Q: What surface does this nanobody cover on its target, a DUF3237 domain-containing protein from Dehalococcoidia?

Target: MPGEFYIEGKKQQETLEQLRGEEPVTGSTVASWQLAEGEVAVIGETGKRFKIHDLTLSIHNLVGNQITIRLYKPVYGIERCCYEQIFDAGSDPPGLPVINGTWAIHDVLRVTLESNNAADNNRVVDYDYMLEAMS

Starting nanobody: EVQLVESGGGLVQAGGSLGLSCSASGLISEDYTMGWYRQAPGKQREFVARIGPLGSTAYADTVKGRFTISRDNAKNTVYLQMNSLKPEDTAVYYCSSRYAYLDVYWGQGTLVTVSS

Structure prediction before any mutation:
Amino acid sequence: MPGEFYIEGKKQQETLEQLRGEEPVTGSTVASWQLAEGEVAVIGETGKRFKIHDLTLSIHNLVGNQITIRLYKPVYGIERCCYEQIFDAGSDPPGLPVINGTWAIHDVLRVTLESNNAADNNRVVDYDYMLEAMS
Amino acid sequence: EVQLVESGGGLVQAGGSLGLSCSASGLISEDYTMGWYRQAPGKQREFVARIGPLGSTAYADTVKGRFTISRDNAKNTVYLQMNSLKPEDTAVYYCSSRYAYLDVYWGQGTLVTVSS
């Protein structure tokens, strides 16, 4: 929803529309992280293009020593795992920069997490990123 | 249709070794996480090991250092090598396969009995 601006005329409104497209997105997901690979977030939309900036996950609520985070995206119509990294909740920083920079994505980007420790089941994982639409 | 078939279970003495395998059919993508879980009588199913599509491995603390998971994508097969077996490892071992948000698929299980 565009913000309401009291700046001179229609030209200012058109300039604002040209600058739109970056949106902070935050959220939280609960899953049985040790029982199975859980879906943290699905970012984007089928048939659309976007840029995602600085995807960060918070694992401050987790205690497993093998927390695996994966990213999946379509490559020529087939979803492929394009990122897989293991973290230790006891020694790694709780804020994990999973995408450090900008990725251009079409369709969707899927973010998953799994843990080796049953104490992580039903604990909250938070996420934070900037989303920029592409026309 | 996905089918997972475990094999290799049996009776082994404590301190021994046993190799399990799980053949997958109908699920041909190397983008699936594969895993092993186990359930002893009267206990909840517990995680044993998982291997991800890019080769990362994870183990329950109770088996780390003794068990090794591996996969052969050409054969659509995942393996669990179990060394230094203990009576506490006695359980039905289940192979699993999960893709991100898809349902978890389970095999029928193979019994491993470790005698003292």
């Amino acid at each position: 929803m565009p913000g309401e601006f009291y700046i001179e005329g229609k030209k200012q409104q058109e300039t604002l529309e040209q600058l739109r497209g970056e949106e902070p997105v935050t959220g939280s997901t609960v899953a049985s992280w040790q029982l199975a690979e859980g879906e943290v977030a699905v970012i984007g939309e089928t048939g659309k293009r976007f840029k995602i900036h600085d995807l960060t996950l918070s694992i401050h609520n987790l205690v497993g020593n093998q927390i695996t985070i994966r990213l999946y995206k379509p490559v020529y119509g087939i979803e492929r795992c394009c990122y897989e990294q293991i973290f230790d909740a006891g020694s790694d920083p709780p804020g994990l920069p999973v995408i450090n920079g900008t990725w251009a994505i079409h369709d969707v980007l899927r973010v998953t997490l799994e843990s080796n420790n049953a104490a992580d089941n039903n604990r909250v994982v938070d996420y934070d990123y900037m989303l920029e639409a592409m026309s | 249709e996905v089918q997972l078939v475990e094999s290799g279970g049996g009776l082994v003495q404590a301190g021994g070794s046993l190799g399990l395998s799980c053949s997958a059919s109908g699920l041909i993508s190397e983008d699936y996480t594969m895993g092993w879980y186990r359930q002893a009588p009267g206990k909840q199913r517990e995680f044993v090991a998982r291997i991800g599509p890019l080769g990362s491995t994870a183990y329950a603390d109770t088996v780390k250092g003794r068990f090794t998971i591996s996969r052969d994508n050409a054969k659509n097969t995942v393996y669990l090598q179990m060394n230094s077996l203990k009576p506490e490892d006695t359980a039905v071992y289940y192979c699993s396969s999960r893709y991100a948000y898809l349902d978890v698929y389970w095999g029928q299980g193979t019994l491993v009995t470790v005698s003292s």

A: It covers several strands and neighbouring loops, rich in charged and polar side chains, using its three CDR loops and some framework. Numbering is sequential along each chain, not by an antibody scheme. All structures and outcomes here come from computation, not experiment.

Q: Call the best design so far the reference. How does Ala58Leu with Ala100Asn compare with it?

A: It falls far short in predicted affinity. Ala58 in CDR2 rests against target Gln66, while Ala100 in CDR3 grazes target Glu37, Arg110 and Thr112. Either larger side chain might crowd the interface, but no reliable binding pose emerges to show this.

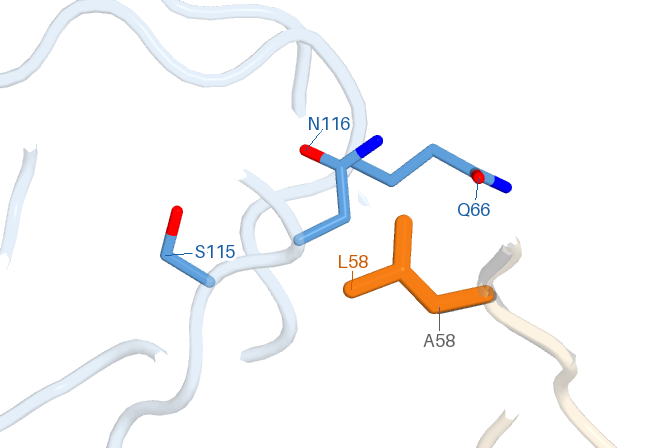
Ala58Leu is overlaid on the earlier pose, with the old side chain gray, the new one orange, and target Gln66, Ser115 and Asn116 blue. The close-ups each come from a single predicted structure, whose polar contacts are dashed; a bond that most other predictions lack is treated as absent in the text.

Q: Gain, loss or no change from Arg50Asp with Leu54Ser?

A: A large predicted loss. In CDR2, Arg50 forms a salt bridge with target Glu114 and hydrogen-bonds to the target backbone at Gln34 and Ser115. Leu54 lies against target Cys81, Tyr83 and Glu84. The new pose is uncertain, but aspartate would plausibly repel Glu114, and serine offers little packing surface.

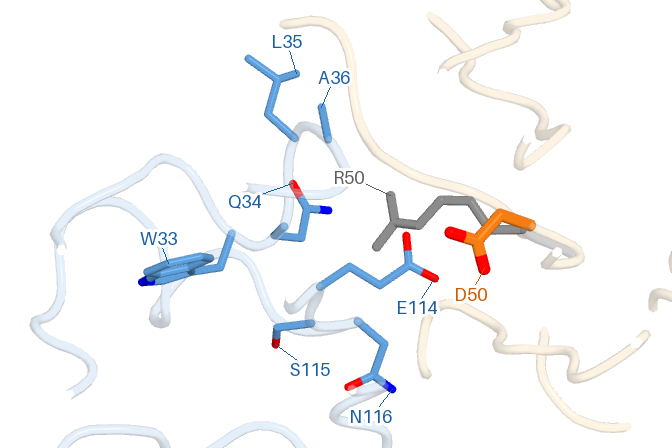
Arg50Asp is overlaid on the earlier pose beside target Gln34, Glu114 and Ser115.

Q: Would binding be better or worse after Pro53Ile, Ser56Ala and Val104Thr?

A: Much worse, by prediction, with no dependable placement. In CDR2, Pro53 nestles against target Arg70 and Cys81, and Ser56 hydrogen-bonds to target Glu84. Val104 in CDR3 only brushes target Ala36. Losing proline's rigidity or serine's hydroxyl may be responsible.

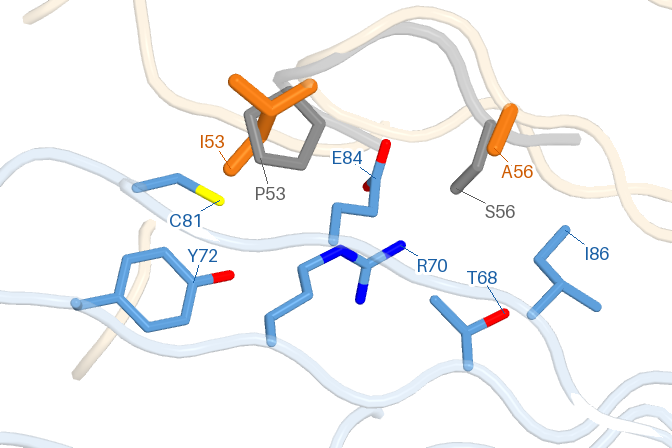
Ser56Ala and Pro53Ile appear with target Arg70, Cys81 and Glu84.

Q: Which binds more tightly, the reference or a design with Leu54His and Ser56Phe?

A: The reference, by a wide computed margin. Both original residues make backbone hydrogen bonds to target Glu84 and pack along its strand. Rings may fit poorly at such close range, though the new contacts cannot be established.

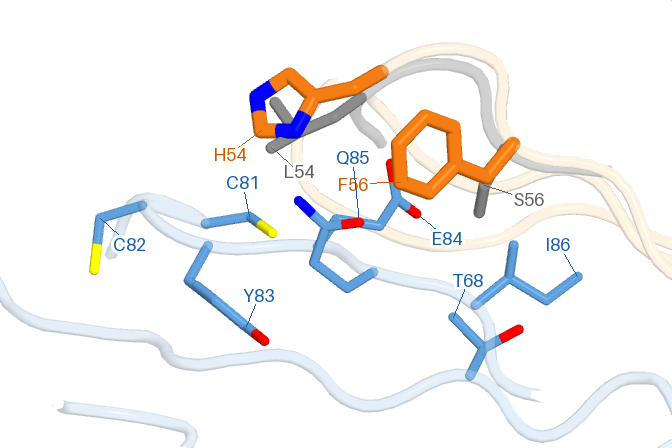
Ser56Phe and Leu54His are shown with target Tyr83, Glu84 and Ile86.

Q: Is it true, as my colleague thinks, that Arg50Leu, Pro53Ile and Tyr101Ala together weaken binding?

A: Yes, greatly, according to the prediction, and no convincing complex forms. Leucine cannot reproduce Arg50's salt bridge to target Glu114, Pro53's ring is gone, and alanine removes the CDR3 side chain that leans on target Arg110. Their separate effects are unknown.

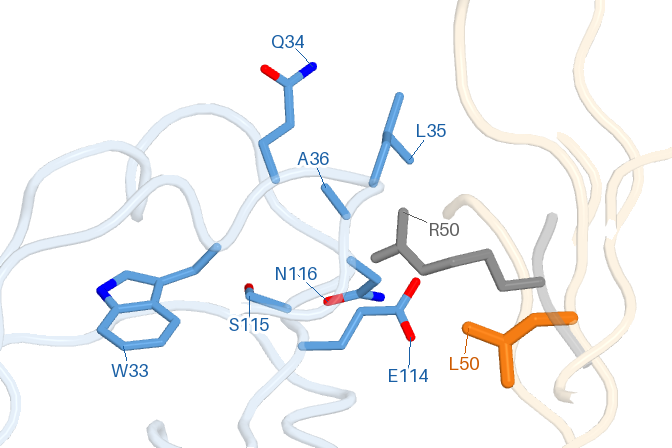
Arg50Leu appears with target Gln34, Glu114 and Ser115.

Q: How does binding shift, if at all, with Asp31Arg, Ser56Asp and Tyr99Ser?

A: Predicted binding shifts sharply downward. Asp31 in CDR1 pairs with target Arg80, Ser56 bonds to target Glu84, and Tyr99 in CDR3 hydrogen-bonds to target Glu79. The pose is unresolved, but the first two replacements probably bring like charges together, and serine may not reach Glu79.

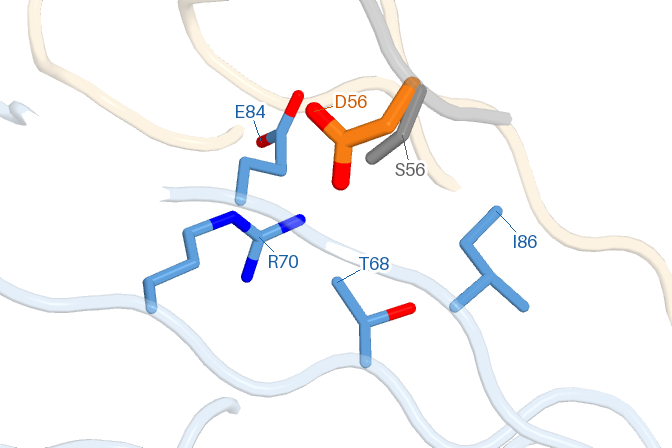
Ser56Asp is overlaid on the earlier pose beside target Arg70, Glu84 and Ile86.

Q: How does Ala100Gly with Tyr101Gly compare with the reference in affinity?

A: It is predicted to outperform the reference, and takes its place. Gly100's backbone hydrogen-bonds to target Arg110, which alanine only grazes. Binder Leu102 takes over the tyrosine's packing against Arg110, while Gly101 just skims target Glu37 and binder Thr33 loses its hydrogen bond to that glutamate. The glycines may let CDR3 settle into a better fit.

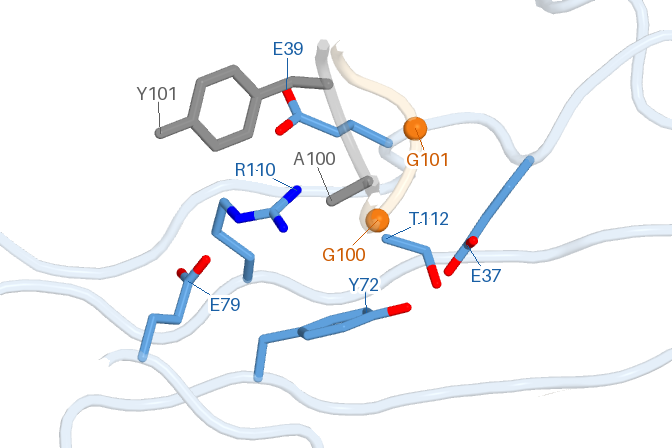
Ala100Gly and Tyr101Gly are shown with target Glu37, Arg110 and Thr112.

Q: Gain, loss or no change from Asp31Glu, Arg50Gln and Leu54Pro?

A: A steep computed loss, leaving the pose in doubt. Glutamate keeps the charge facing target Arg80 but lengthens the reach, and glutamine cannot form a salt bridge with target Glu114. Proline lacks a backbone NH and could disturb the pairing with target Glu84.

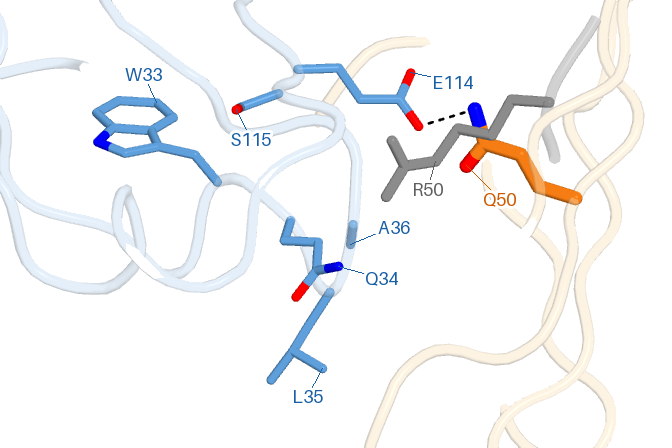
Arg50Gln is drawn with target Gln34, Glu114 and Ser115.

Q: Would the nanobody bind better or worse after Leu54Lys and Thr57Glu?

A: Far worse, as modelled. Leu54 covers a partly nonpolar patch at target Cys81 and Tyr83, and Thr57's backbone bonds to target Gln66. Burying lysine's charge could be costly, but without a trustworthy pose that remains an inference.

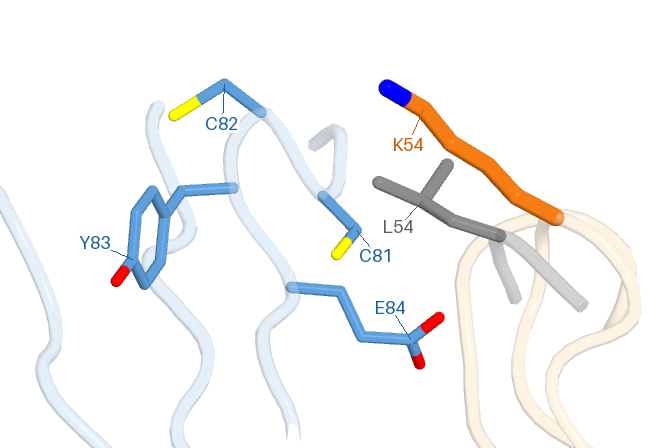
Leu54Lys appears with target Cys81, Tyr83 and Glu84.

Q: Compare Glu30Gln plus Pro53Gln with the reference: which binds more tightly?

A: The reference is expected to, by far. Binder position 30 makes no lasting contact either way. Gln53 hydrogen-bonds to target Arg70 and Tyr72, but binder Gly55 loses its backbone bond to target Glu84, and binder Leu54 and Tyr99 stop packing against target Tyr83 and Tyr72, respectively. The new bonds seem to cost the surrounding fit.

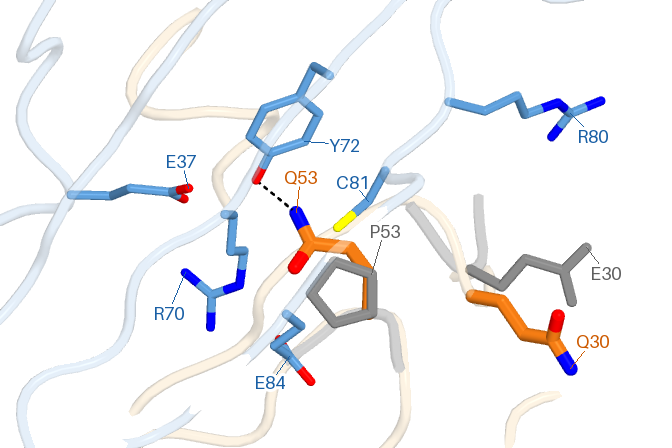
Pro53Gln and Glu30Gln are shown with target Arg70, Tyr72 and Cys81.

Q: My colleague suspects that Pro53Glu, Tyr99Thr and Gly101Asn make a poorer binder. Do they?

A: Yes, predicted binding is much poorer, with no settled pose. Glutamate might suit target Arg70, but sacrifices proline's shape. Threonine is probably too short to match Tyr99's contacts with target Tyr72 and Glu79, and asparagine may restrict CDR3 near target Glu37.

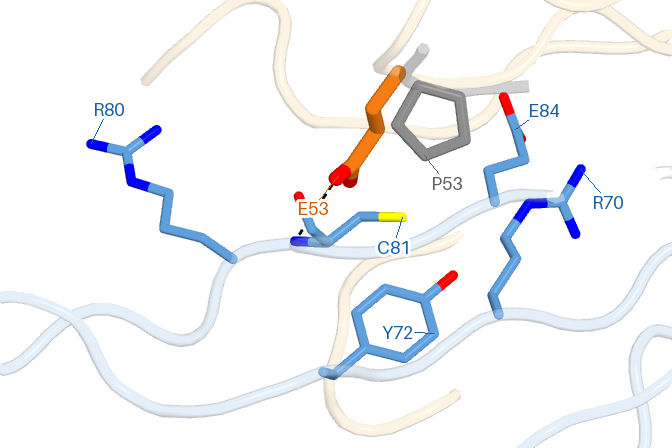
Pro53Glu is drawn with target Arg70, Tyr72 and Cys81.

Q: Which way, if any, does binding shift with Ala58Val and Leu102Arg?

A: Upward, in the prediction, so this becomes the reference. Val58 keeps contact with target Gln66 and also reaches target Ile86 and Asn116, apparently filling spare room. Arg102 forms a salt bridge with target Glu39, despite lying against the target's like-charged Arg110. Binder Arg98 gains a salt bridge to target Glu114 and leaves target Ala36, while binder Thr57 loses its bond to Gln66. Either replacement could account for the gain.

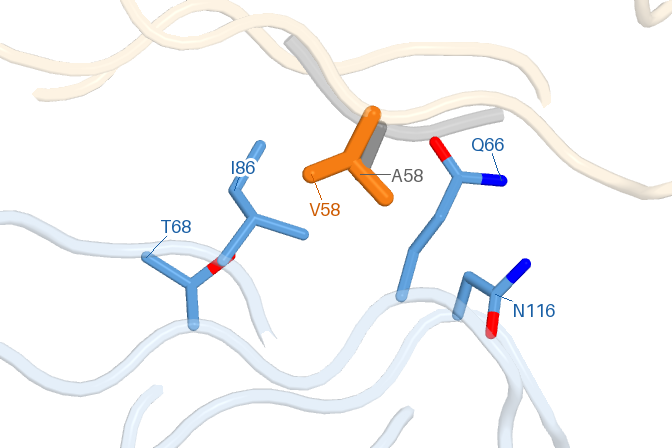
Ala58Val appears with target Gln66, Ile86 and Asn116.

Q: How does a design with Asp31Gly, Gly52Leu and Leu54Ala compare with the reference?

A: Its computed affinity is far lower, and its placement is unclear. It gives up the side chains that pair with target Arg80 and cover target Cys81 and Tyr83. Gly52 in CDR2 sits just off target Arg70 and Glu84, where leucine may not fit.

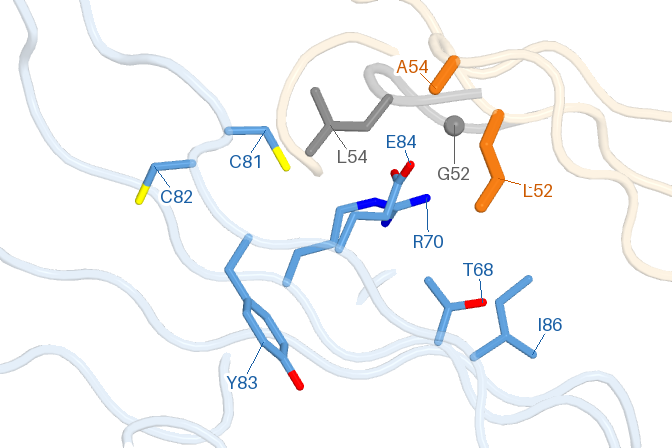
Leu54Ala and Gly52Leu are shown with target Arg70, Tyr83 and Glu84.

Q: Gain, loss or no change from Gly52Asn with Thr57Leu?

A: A large loss is predicted. Asn52 hydrogen-bonds to target Arg70 and meets target Glu84, and Leu57's backbone bonds to target Gln66. However, binder Arg50 trades its bonds to target Gln34 and Ser115 for one to target Thr68, approaching the positive Arg70, and binder Leu54 comes off target Cys81. The added side chain at 52 may displace its neighbours.

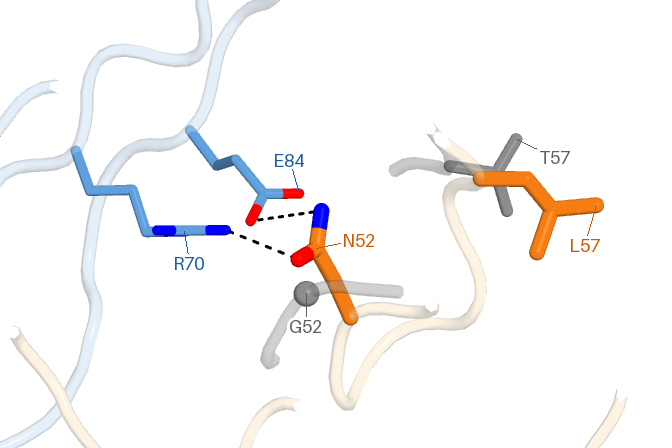
Gly52Asn and Thr57Leu appear with target Arg70 and Glu84.

Q: Better or worse binding after Tyr59Thr, Tyr99Ile and Gly101Asp?

A: Much worse, as computed. Position 59 in CDR2 loses its backbone bonds to target Gln66 and Asn116, and binder Phe47 and Val58 lose some packing. Ile99 still touches target Tyr72 but no longer hydrogen-bonds to target Glu79. Asp101 sits against target Glu39, a likely source of repulsion.

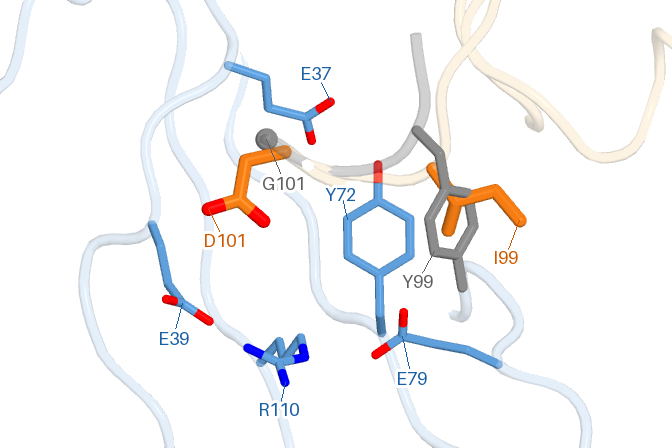
Tyr99Ile and Gly101Asp are drawn with target Glu39, Tyr72 and Glu79.

Q: Which binds more tightly, the reference or a design with Ser56Thr, Thr57Leu and Arg98Gln?

A: The new design is predicted to, and becomes the reference. Thr56 preserves serine's hydrogen bonding to target Glu84 and packing against target Ile86, while adding a methyl group. Position 57 stays marginal. In CDR3, Gln98 exchanges arginine's links to target Leu35 and Glu114 for packing against target Glu37 and a bond to its backbone. Binder Tyr37 now bonds to Leu35's backbone. No single replacement can be credited.

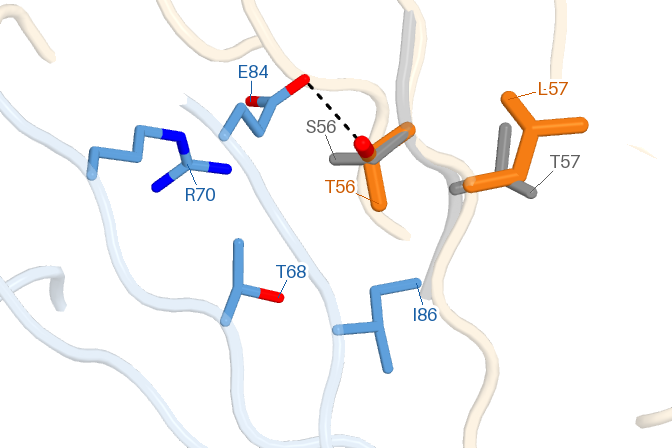
Ser56Thr and Thr57Leu are shown with target Glu84 and Ile86.

Q: Does binding weaken with Arg50Tyr, Gly52Trp and Gly101Asn, as my colleague thinks?

A: Yes, it is expected to weaken severely, and no credible pose results. Tyrosine lacks Arg50's charge for target Glu114, and tryptophan probably crowds target Arg70 and Glu84. The effect of Asn101 near target Glu37 cannot be separated out.

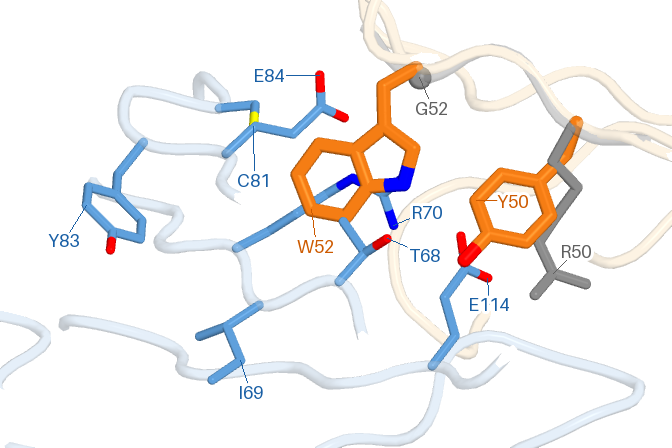
Arg50Tyr and Gly52Trp are overlaid on the earlier pose beside target Arg70, Glu84 and Glu114.

Q: Which design is best overall?

A: The one carrying Ser56Thr, Thr57Leu, Ala58Val, Arg98Gln, Ala100Gly, Tyr101Gly and Leu102Arg. It is predicted to bind far better than the start, with a confidently modelled interface.

Its sequence: EVQLVESGGGLVQAGGSLGLSCSASGLISEDYTMGWYRQAPGKQREFVARIGPLGTLVYADTVKGRFTISRDNAKNTVYLQMNSLKPEDTAVYYCSSQYGGRDVYWGQGTLVTVSS

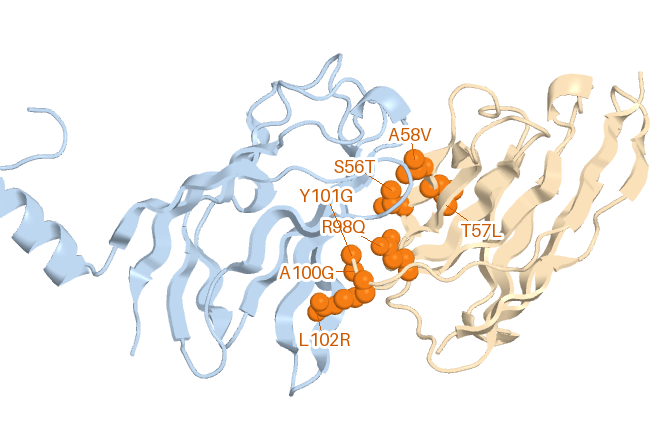
The final complex shows the target in pale blue and the binder in pale orange, with side chains that differ from the start as orange spheres.

Q: What does this target want from a binder?

A: The predictions favor a largely preserved CDR2: positive Arg50 facing target Glu114, tiny Gly52, rigid Pro53 and nonpolar Leu54 around target Cys81, and backbone bonds from positions 54 to 56 to target Glu84. They favor a small hydroxyl side chain at 56 and a compact nonpolar one at 58. Around this core, the binder's acidic Asp31 meets target Arg80, Tyr59 holds its backbone against target Gln66 and Asn116, and Tyr99 offers a ring and hydroxyl to target Tyr72 and Glu79. Framework Tyr37 and Phe47 add aromatic packing.

CDR3 appears more adaptable, with neutral Gln98 and glycines at 100 and 101 in the favored combination. Arg102's role is less certain, since its salt bridge to target Glu39 is absent from the final model. The predictions disfavor removing Arg50's charge, enlarging Gly52, replacing Pro53 or Leu54, and placing acids beside target Glu39 or Glu84, although every such replacement comes bundled with others. New hydrogen bonds seem to help little when they dislodge the established CDR2 contacts.